# Reshaping a nanobody against a bacterial glutamyl-tRNA amidotransferase

The surface this nanobody covers on its target, a bacterial glutamyl-tRNA amidotransferase, is mostly helical, with nonpolar methionine and leucine side chains lying among charged ones.

Target sequence: MTLQERISADMKEAMKARDKVRLAALRDIKSKIMLAMTESAGAEALDDTAVTKILSKQLKQREDTMVIYKDQGRDDLVAEEEAQAEVIRVYLPQPMTDAELSEAVTALIAEMGATSMADMGKVMGAASAKFAGRADGKAISALVRSNLG

Starting nanobody: QVQLVESGGGLVQPGGSLRLSCVASGFTSDELLTAVFGWFRQAPGKEREGLSLISSESPYRTSYSDSVKGRFTISRDNAKNTVYLQMNSLKPEDTAVYYCVALSFDDDKPTAYWGQGTQVTVSS

In silico complex, binder last:
């Protein structure tokens, strides 16, 4: 079962259960999947890598929004964002440890033959794809800079 | 019958601004409360490009394609059943027919409703 198929099945269950929080998160995810499919020449489906990228971006959006609401003293809105973030996390693979990520970034840079900050864009593109949903983009960027610089 | 009608298109110079409107009618109350709205565009000879989405519930979540992020802003006013696209810093490559879309989630498969489109021309 693909990730996209699992999300669709879970949305059906959330509708039966009248689970508003789960439905809100899943509607947003499916809307982004539809947007991406339309841009991909009317593709009928996305692969799990593309869906994982969408999920990671959605989770980061919720996390960033929680910081904003907390700064505004809106703990009620923080709680709503956290609940939706937890729905999204169910679909993402387990995060890499700091040691796992450091080792994987070093290996990727060596595999690509990257040697300097001029290669940063190329390395970040590859790392973002390879580690989607398992590592924070800021953590990846810091490790790449450390290895290239 | 569900209808989406776009307006606010026209001819504008590079660097200019336009505000598109999309009036939705014929939605049931439940459809409107769960609808995700968005904007797409299609230039002649090109594939349709998704630009922006806005979530169904307040506080509204918005998203943008990289090609328009920072220049375009989507918003909605449910009291007026209207979705807006504020377009700033327009470029000749923004020339296209702009379509409003509504995604209704009454069952497990969303139904997409499309407007007829409004022409935006950015002349150099």
């Amino acid at each position: 079962m693909t990730l996209q198929e699992r999300i669709s099945a879970d949305m059906k269950e959330a509708m039966k259960a009248r689970d508003k929080v789960r439905l809100a998160a899943l509607r947003d995810i499916k809307s982004k999947i539809m947007l991406a499919m339309t841009e991909s020449a009317g593709a009928e489906a996305l692969d799990d890598t593309a869906v994982t990228k969408i999920l990671s971006k959605q989770l980061k959006q919720r996390e960033d929004t929680m910081v904003i609401y907390k700064d505004q003293g809106r703990d009620d809105l923080v709680a709503e964002e956290e609940a939706q973030a937890e729905v999204i996390r169910v679909y993402l693979p387990q995060p890499m440890t700091d040691a796992e990520l450091s080792e994987a970034v070093t290996a990727l840079i060596a595999e690509m033959g990257a040697t300097s900050m001029a290669d940063m864009g190329k390395v970040m593109g590859a790392a973002s794809a390879k580690f989607a949903g398992r590592a924070d983009g800021k953590a990846i960027s810091a490790l790449v800079r450390s290895n290239l610089g | 019958q569900v209808q989406l009608v776009e307006s606010g298109g026209g001819l504008v110079q590079p660097g200019g601004s336009l505000r598109l409107s999309c009036v939705a009618s014929g939605f049931t109350s439940d459809e409107l409360l769960t609808a995700v709205f968005g904007w797409f565009r299609q230039a002649p000879g090109k594939e349709r490009e998704g630009l922006s989405l806005i979530s169904s519930e307040s506080p509204y979540r918005t998203s943008y394609s990289d090609s328009v992020k920072g220049r375009f802003t989507i918003s909605r006013d449910n009291a007026k059943n209207t979705v807006y696209l504020q377009m700033n810093s327009l470029k000749p490559e923004d020339t296209a027919v702009y379509y409003c879309v509504a995604l209704s989630f009454d069952d497990d498969k969303p139904t997409a409703y499309w407007g007829q489109g409004t022409q935006v021309t950015v002349s150099s």

All structures and binding outcomes here are computational estimates, and none has been measured. Each mutant is made from and compared with the working design, the best so far. Numbering is sequential along each chain, and residues belong to the nanobody unless labelled as the target's.

## 1. T34D and R61K

T34 in CDR1 rests against target R27, while R61 in CDR2 forms salt bridges with target D28 and E81. Predicted affinity falls sharply with T34D and R61K. No reliable binding pose emerges, and either change could be responsible.

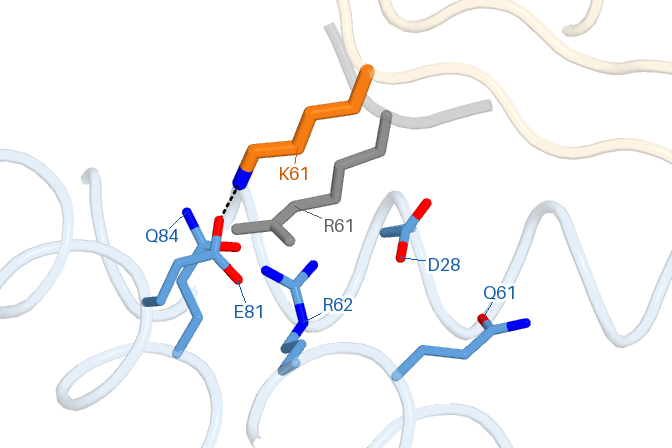
R61K near target D28, Q61, R62, E81 and Q84, with the old side chain gray, the new one orange and target residues blue. Only one of the repeated predictions is pictured each time, with dashes for its possible hydrogen bonds; the text follows the consensus of the predictions, so the two can differ.

## 2. S55N and D106E

S55 in CDR2 grazes target D28, and D106 in CDR3 grazes target M15. Together, S55N and D106E are predicted to stabilize the complex, and this mutant becomes the working design. Both contacts stay marginal and R61 loses a hydrogen bond to target Q84, so the contacts leave the gain unexplained.

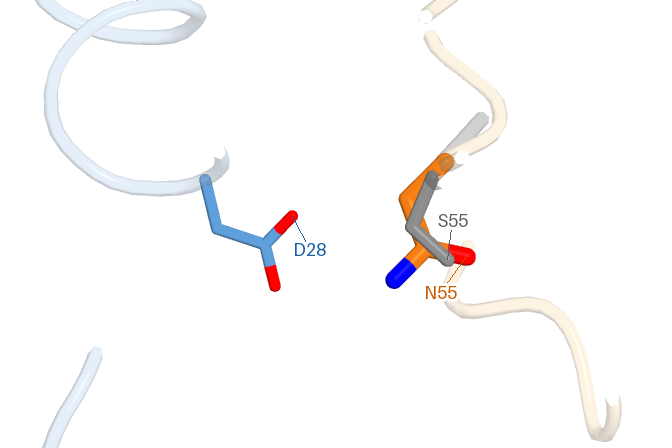
S55N beside target D28.

## 3. Y60D and D107P

Y60 in CDR2 has no lasting target contact, and D107 in CDR3 brushes target M11 and M15. This mutant scores far below the working design. The nanobody shifts, parting T34 from target R27 and F40 from target L35. Either change may reshape its loop.

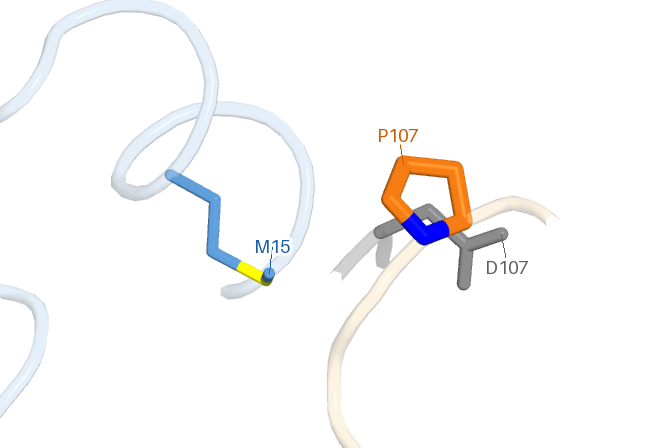
D107P near target M15, with the old binder laid onto the new pose.

## 4. L103F

L103 in CDR3 lies against target S31 and M34. L103F leaves predicted affinity essentially unchanged, and leucine stays. The ring keeps only target M34, while F105 gains packing and D108 loses a hydrogen bond, so the effects may cancel.

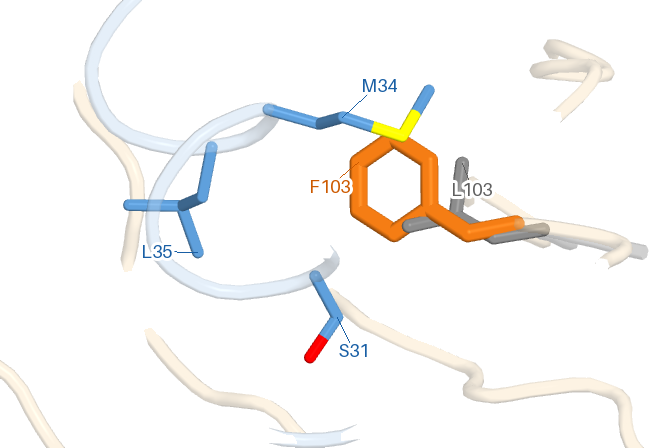
L103F beside target S31, M34 and L35.

## 5. N55K

N55 sits at the edge of contact with target D28. The N55K mutant is expected to be a much weaker binder, and its placement is uncertain. A nearby acid does not guarantee a salt bridge: lysine may be too long here, or repelled by the target's basic residues.

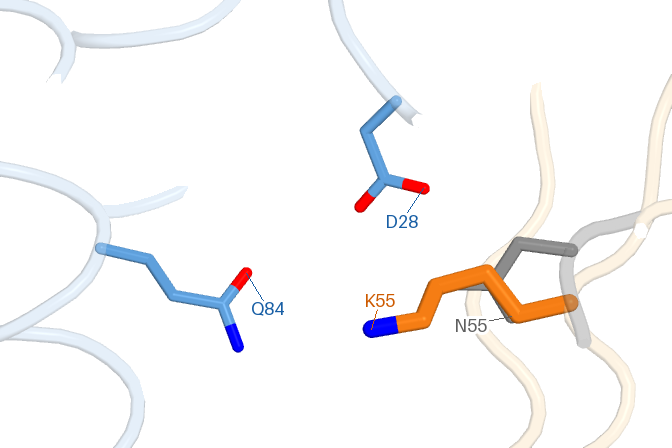
N55K near target D28 and Q84.

## 6. F105V and D107P

In CDR3, F105 presses on target M11, R27 and S31, while D107 skims target M11 and M15. The mutant scores about level with the working design and is set aside. Valine loses target M11, but proline settles against target S8, M11, K12 and M15, possibly compensating for the missing ring.

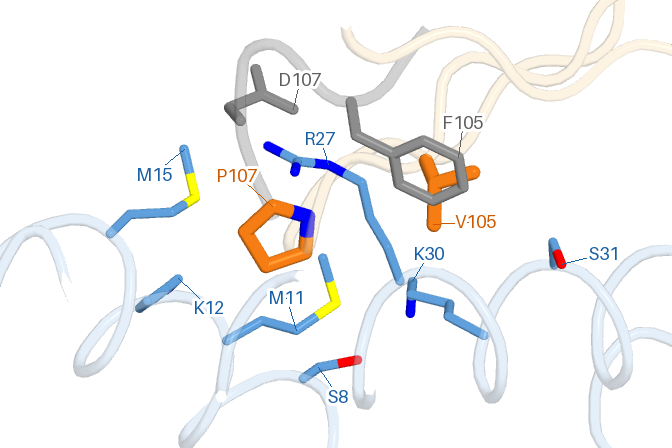
F105V and D107P among target S8, M11, K12, M15, R27, K30 and S31.

## 7. P59Y and T62L

In CDR2, P59 leans on target L77 and T62 lightly touches target Q61. The predicted effect of P59Y with T62L is strongly negative, and no dependable pose results. The loop may not accommodate one or both larger side chains.

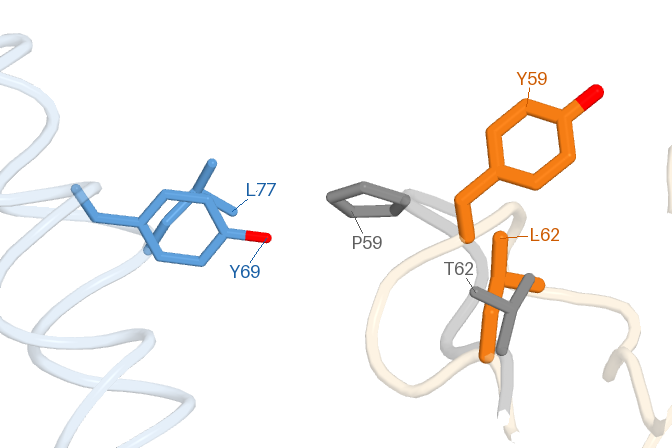
P59Y and T62L near target Y69 and L77, with the mutant laid onto the earlier pose.

## 8. P59S

P59S alone replaces the proline that meets target L77. Predicted affinity falls. Serine gives up that contact and only grazes target Y69, suggesting that proline's nonpolar ring or its rigidity is useful.

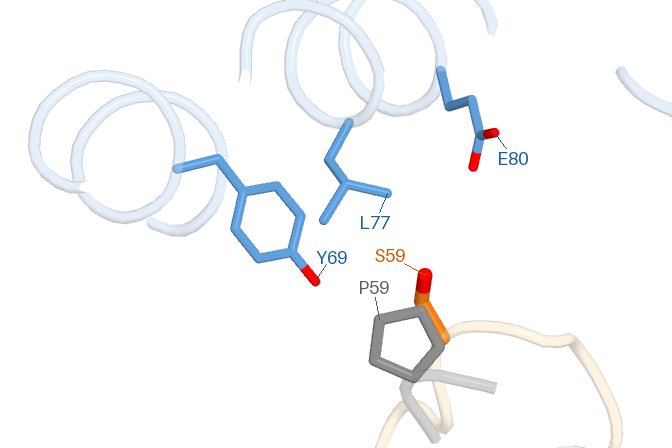
P59S near target Y69, L77 and E80.

## 9. P59K and F105Q

These changes replace P59, against target L77, and F105, against target M11, R27 and S31. They are predicted to destabilize the complex severely. The nanobody cannot be placed reliably, perhaps because polar side chains now occupy two nonpolar packing positions.

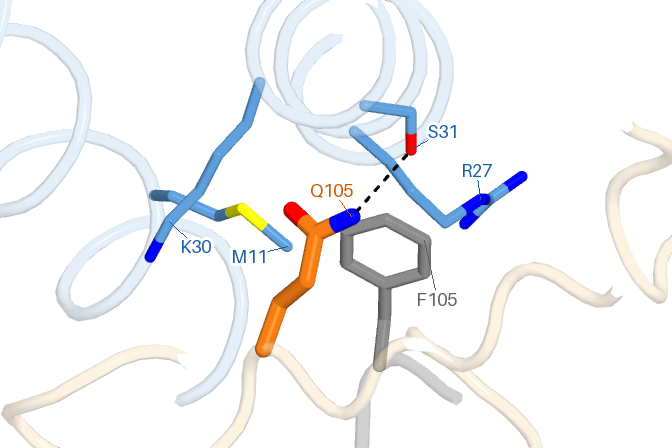
F105Q near target M11, R27, K30 and S31.

## 10. S29F

S29 in CDR1 makes no persistent contact with the target. S29F scores below the working design. Phenylalanine finds no partner either, while T34 leaves target R27 and S63 loses its hydrogen bond to target K32, so the cost is probably indirect.

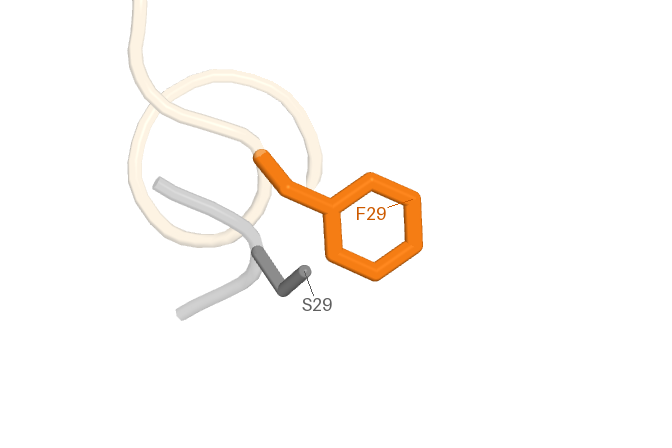
S29F, with no target residue close enough to draw.

## 11. E106I and P110L

Within CDR3, E106 just reaches target M15 and P110 sits against target K30 and M34. A far weaker binder is expected from E106I with P110L. Leucine retains only target M34, and isoleucine adds no packing. Losing proline may loosen the loop, though losing the charge could also matter.

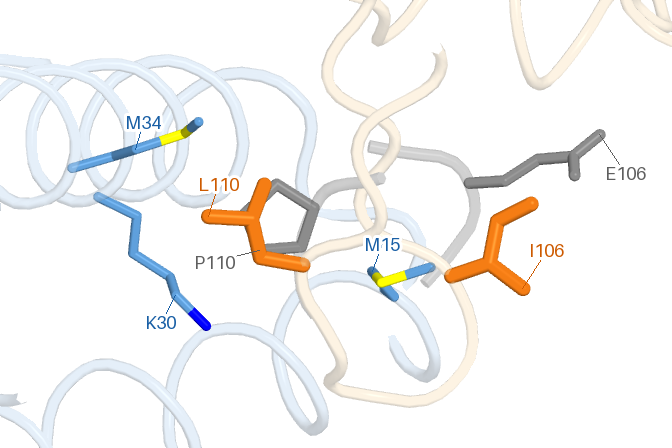
P110L and E106I near target M15, K30 and M34.

## 12. F105T

F105T exchanges the ring covering target M11, R27 and S31 for a small polar side chain. The predicted effect is negative. Threonine reaches only target K30 and S31. Unlike mutant 6, this one has no P107 to cover target M11, which may explain the difference.

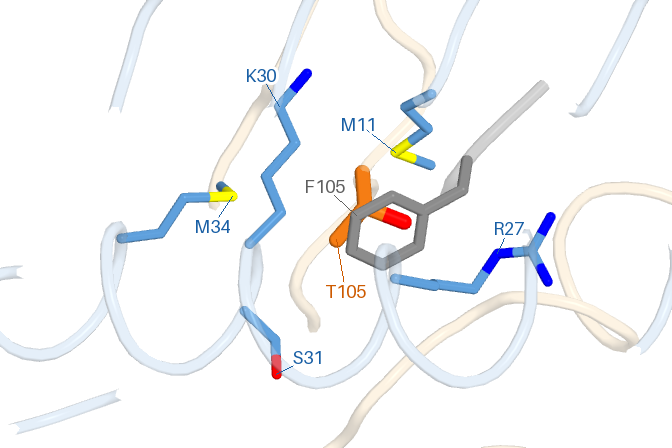
F105T among target M11, R27, K30, S31 and M34.

## 13. V36Q and R61D

V36 in CDR1 brushes target S31, and R61 pairs with target D28 and E81. With V36Q and R61D, predicted affinity falls steeply and the pose is unresolved. Repulsion between aspartate and those acids is plausible, but V36Q may contribute.

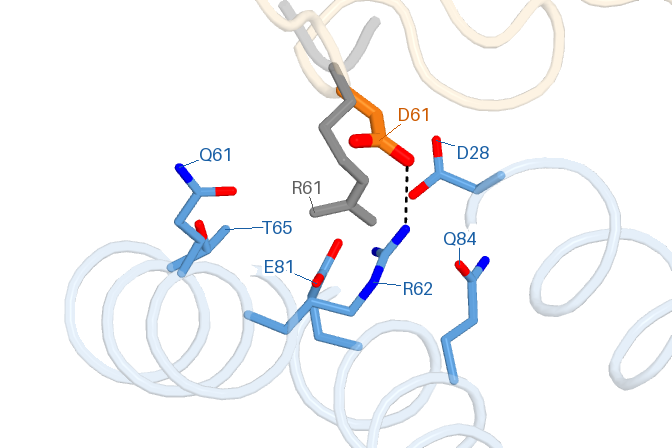
R61D near target D28, Q61, R62, T65, E81 and Q84.

## 14. L103I and D108V

L103 contacts target S31 and M34. D108, also in CDR3, lies against target K12 and makes a backbone hydrogen bond with target K30. The mutant is expected to be a stronger binder and becomes the working design.

The pose shifts: I103 keeps target M34, V108 meets target S8, and in CDR1, D30 forms a salt bridge with target R18 while L33 reaches target R18 and L23. This repositioning may supply the gain, which cannot be assigned to either change alone.

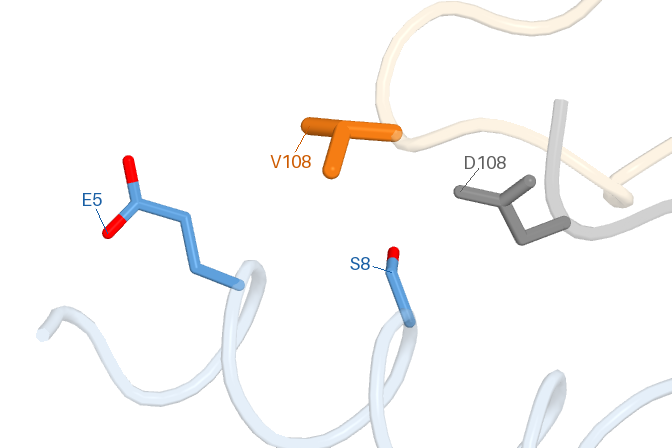
D108V near target E5 and S8, with the old binder laid onto the new pose.

## 15. L53Y and E106M

L53 in CDR2 nestles against target S31, M34 and L35, and E106 now rests on target M15. L53Y with E106M is predicted to destabilize the complex greatly. Tyrosine keeps leucine's partners, but methionine leaves target M15 and D107 loses a salt bridge to target K12. Added bulk at 53 or lost charge at 106 could be to blame.

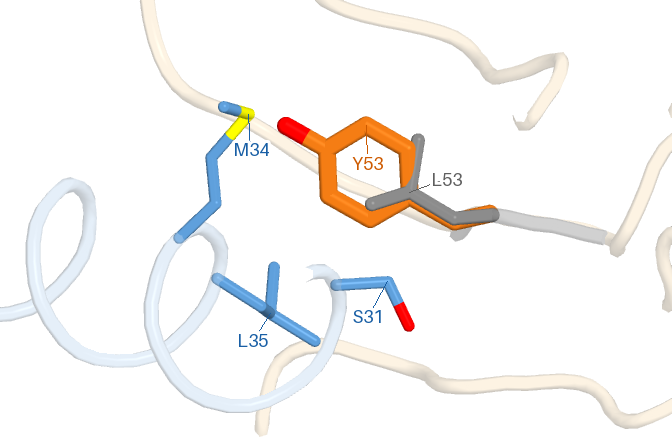
L53Y beside target S31, M34 and L35.

## 16. R61S

R61 lies along target D28 and R62 and forms a salt bridge with target E81. R61S scores far below the working design. Serine loses the bridge and scarcely reaches the other two residues. This isolated change suggests that arginine's length and charge outweigh any repulsion from target R62.

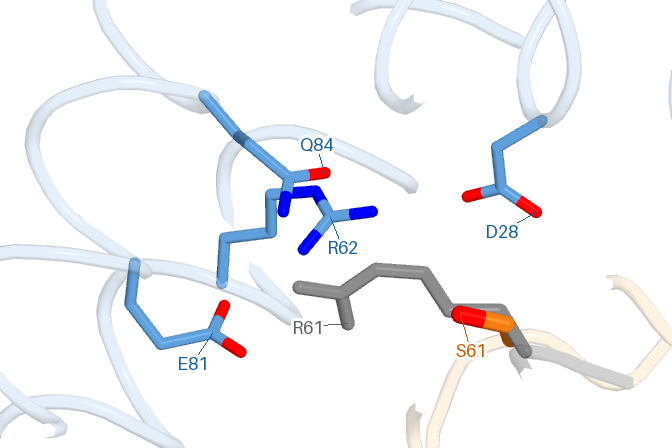
R61S near target D28, R62, E81 and Q84.

## 17. L53F and E106R

L53 covers target S31, M34 and L35, while E106 contacts target M15. Predicted affinity falls with L53F and E106R. Phenylalanine holds only target L35, arginine merely skims target M15, and T62 and S63 lose hydrogen bonds to target K32. A ring may fit poorly at 53, but again position 106 changes too.

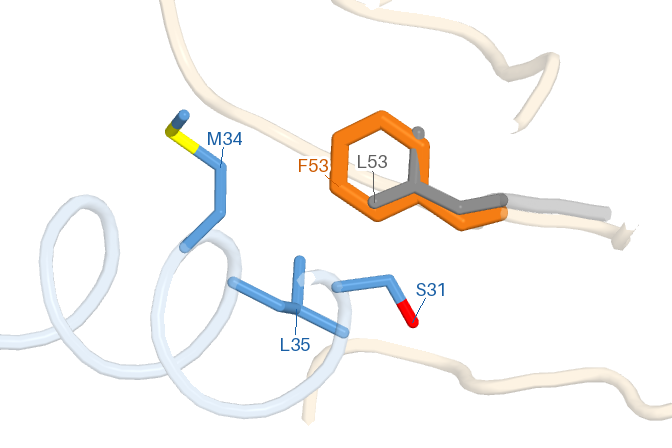
L53F beside target S31, M34 and L35.

## 18. S56P

S56 in CDR2 makes only glancing contact with target R27. Predicted affinity rises with S56P, and the change is kept. Proline presses against target R27, T34 gains a backbone hydrogen bond to it, and N55 hydrogen-bonds to target S31, although contacts with target R18 and L23 disappear. Proline may hold CDR2 in a shape that suits this helical surface.

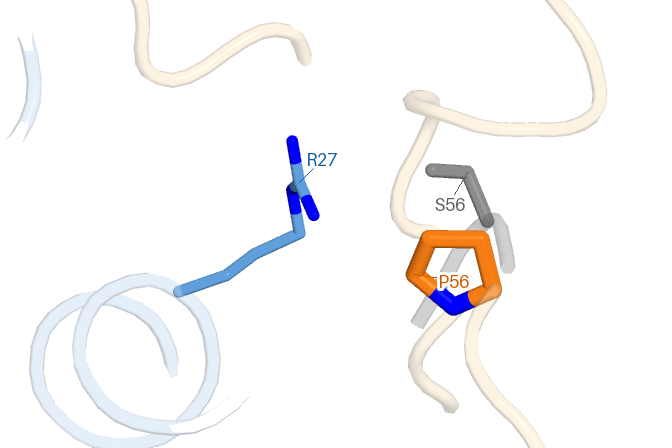
S56P beside target R27.

## What this target wants from a binder

The best design of the series carries S55N, S56P, L103I, D106E and D108V. It scores far above the start, and its interface is predicted with confidence.

Final nanobody: QVQLVESGGGLVQPGGSLRLSCVASGFTSDELLTAVFGWFRQAPGKEREGLSLINPESPYRTSYSDSVKGRFTISRDNAKNTVYLQMNSLKPEDTAVYYCVAISFEDVKPTAYWGQGTQVTVSS

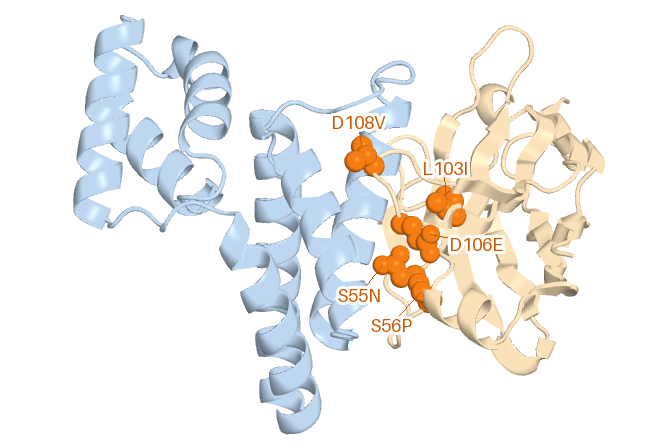
The final complex, with the target pale blue, the nanobody pale orange and side chains that differ from the start as orange spheres.

CDR2 and CDR3 carry much of the modelled interface, supported by framework F40 and S63 on target T38 and K32. In CDR2, the predictions favor a long, positive arginine at 61 facing target D28 and E81, and rigid prolines at 56 and 59. They also favor neutral asparagine over lysine at 55.

For packing, they favor phenylalanine at 105, spanning target M11 to M34, although valine is tolerated alongside P107. Aliphatic side chains at 53, 103 and 108 and glutamate at 106 also appear suitable, but that evidence comes mostly from paired changes.

The predictions argue against serine at 59 or 61, threonine at 105 and phenylalanine at 29. Less directly, they discourage aromatic rings at 53 and replacing Y60 or P110.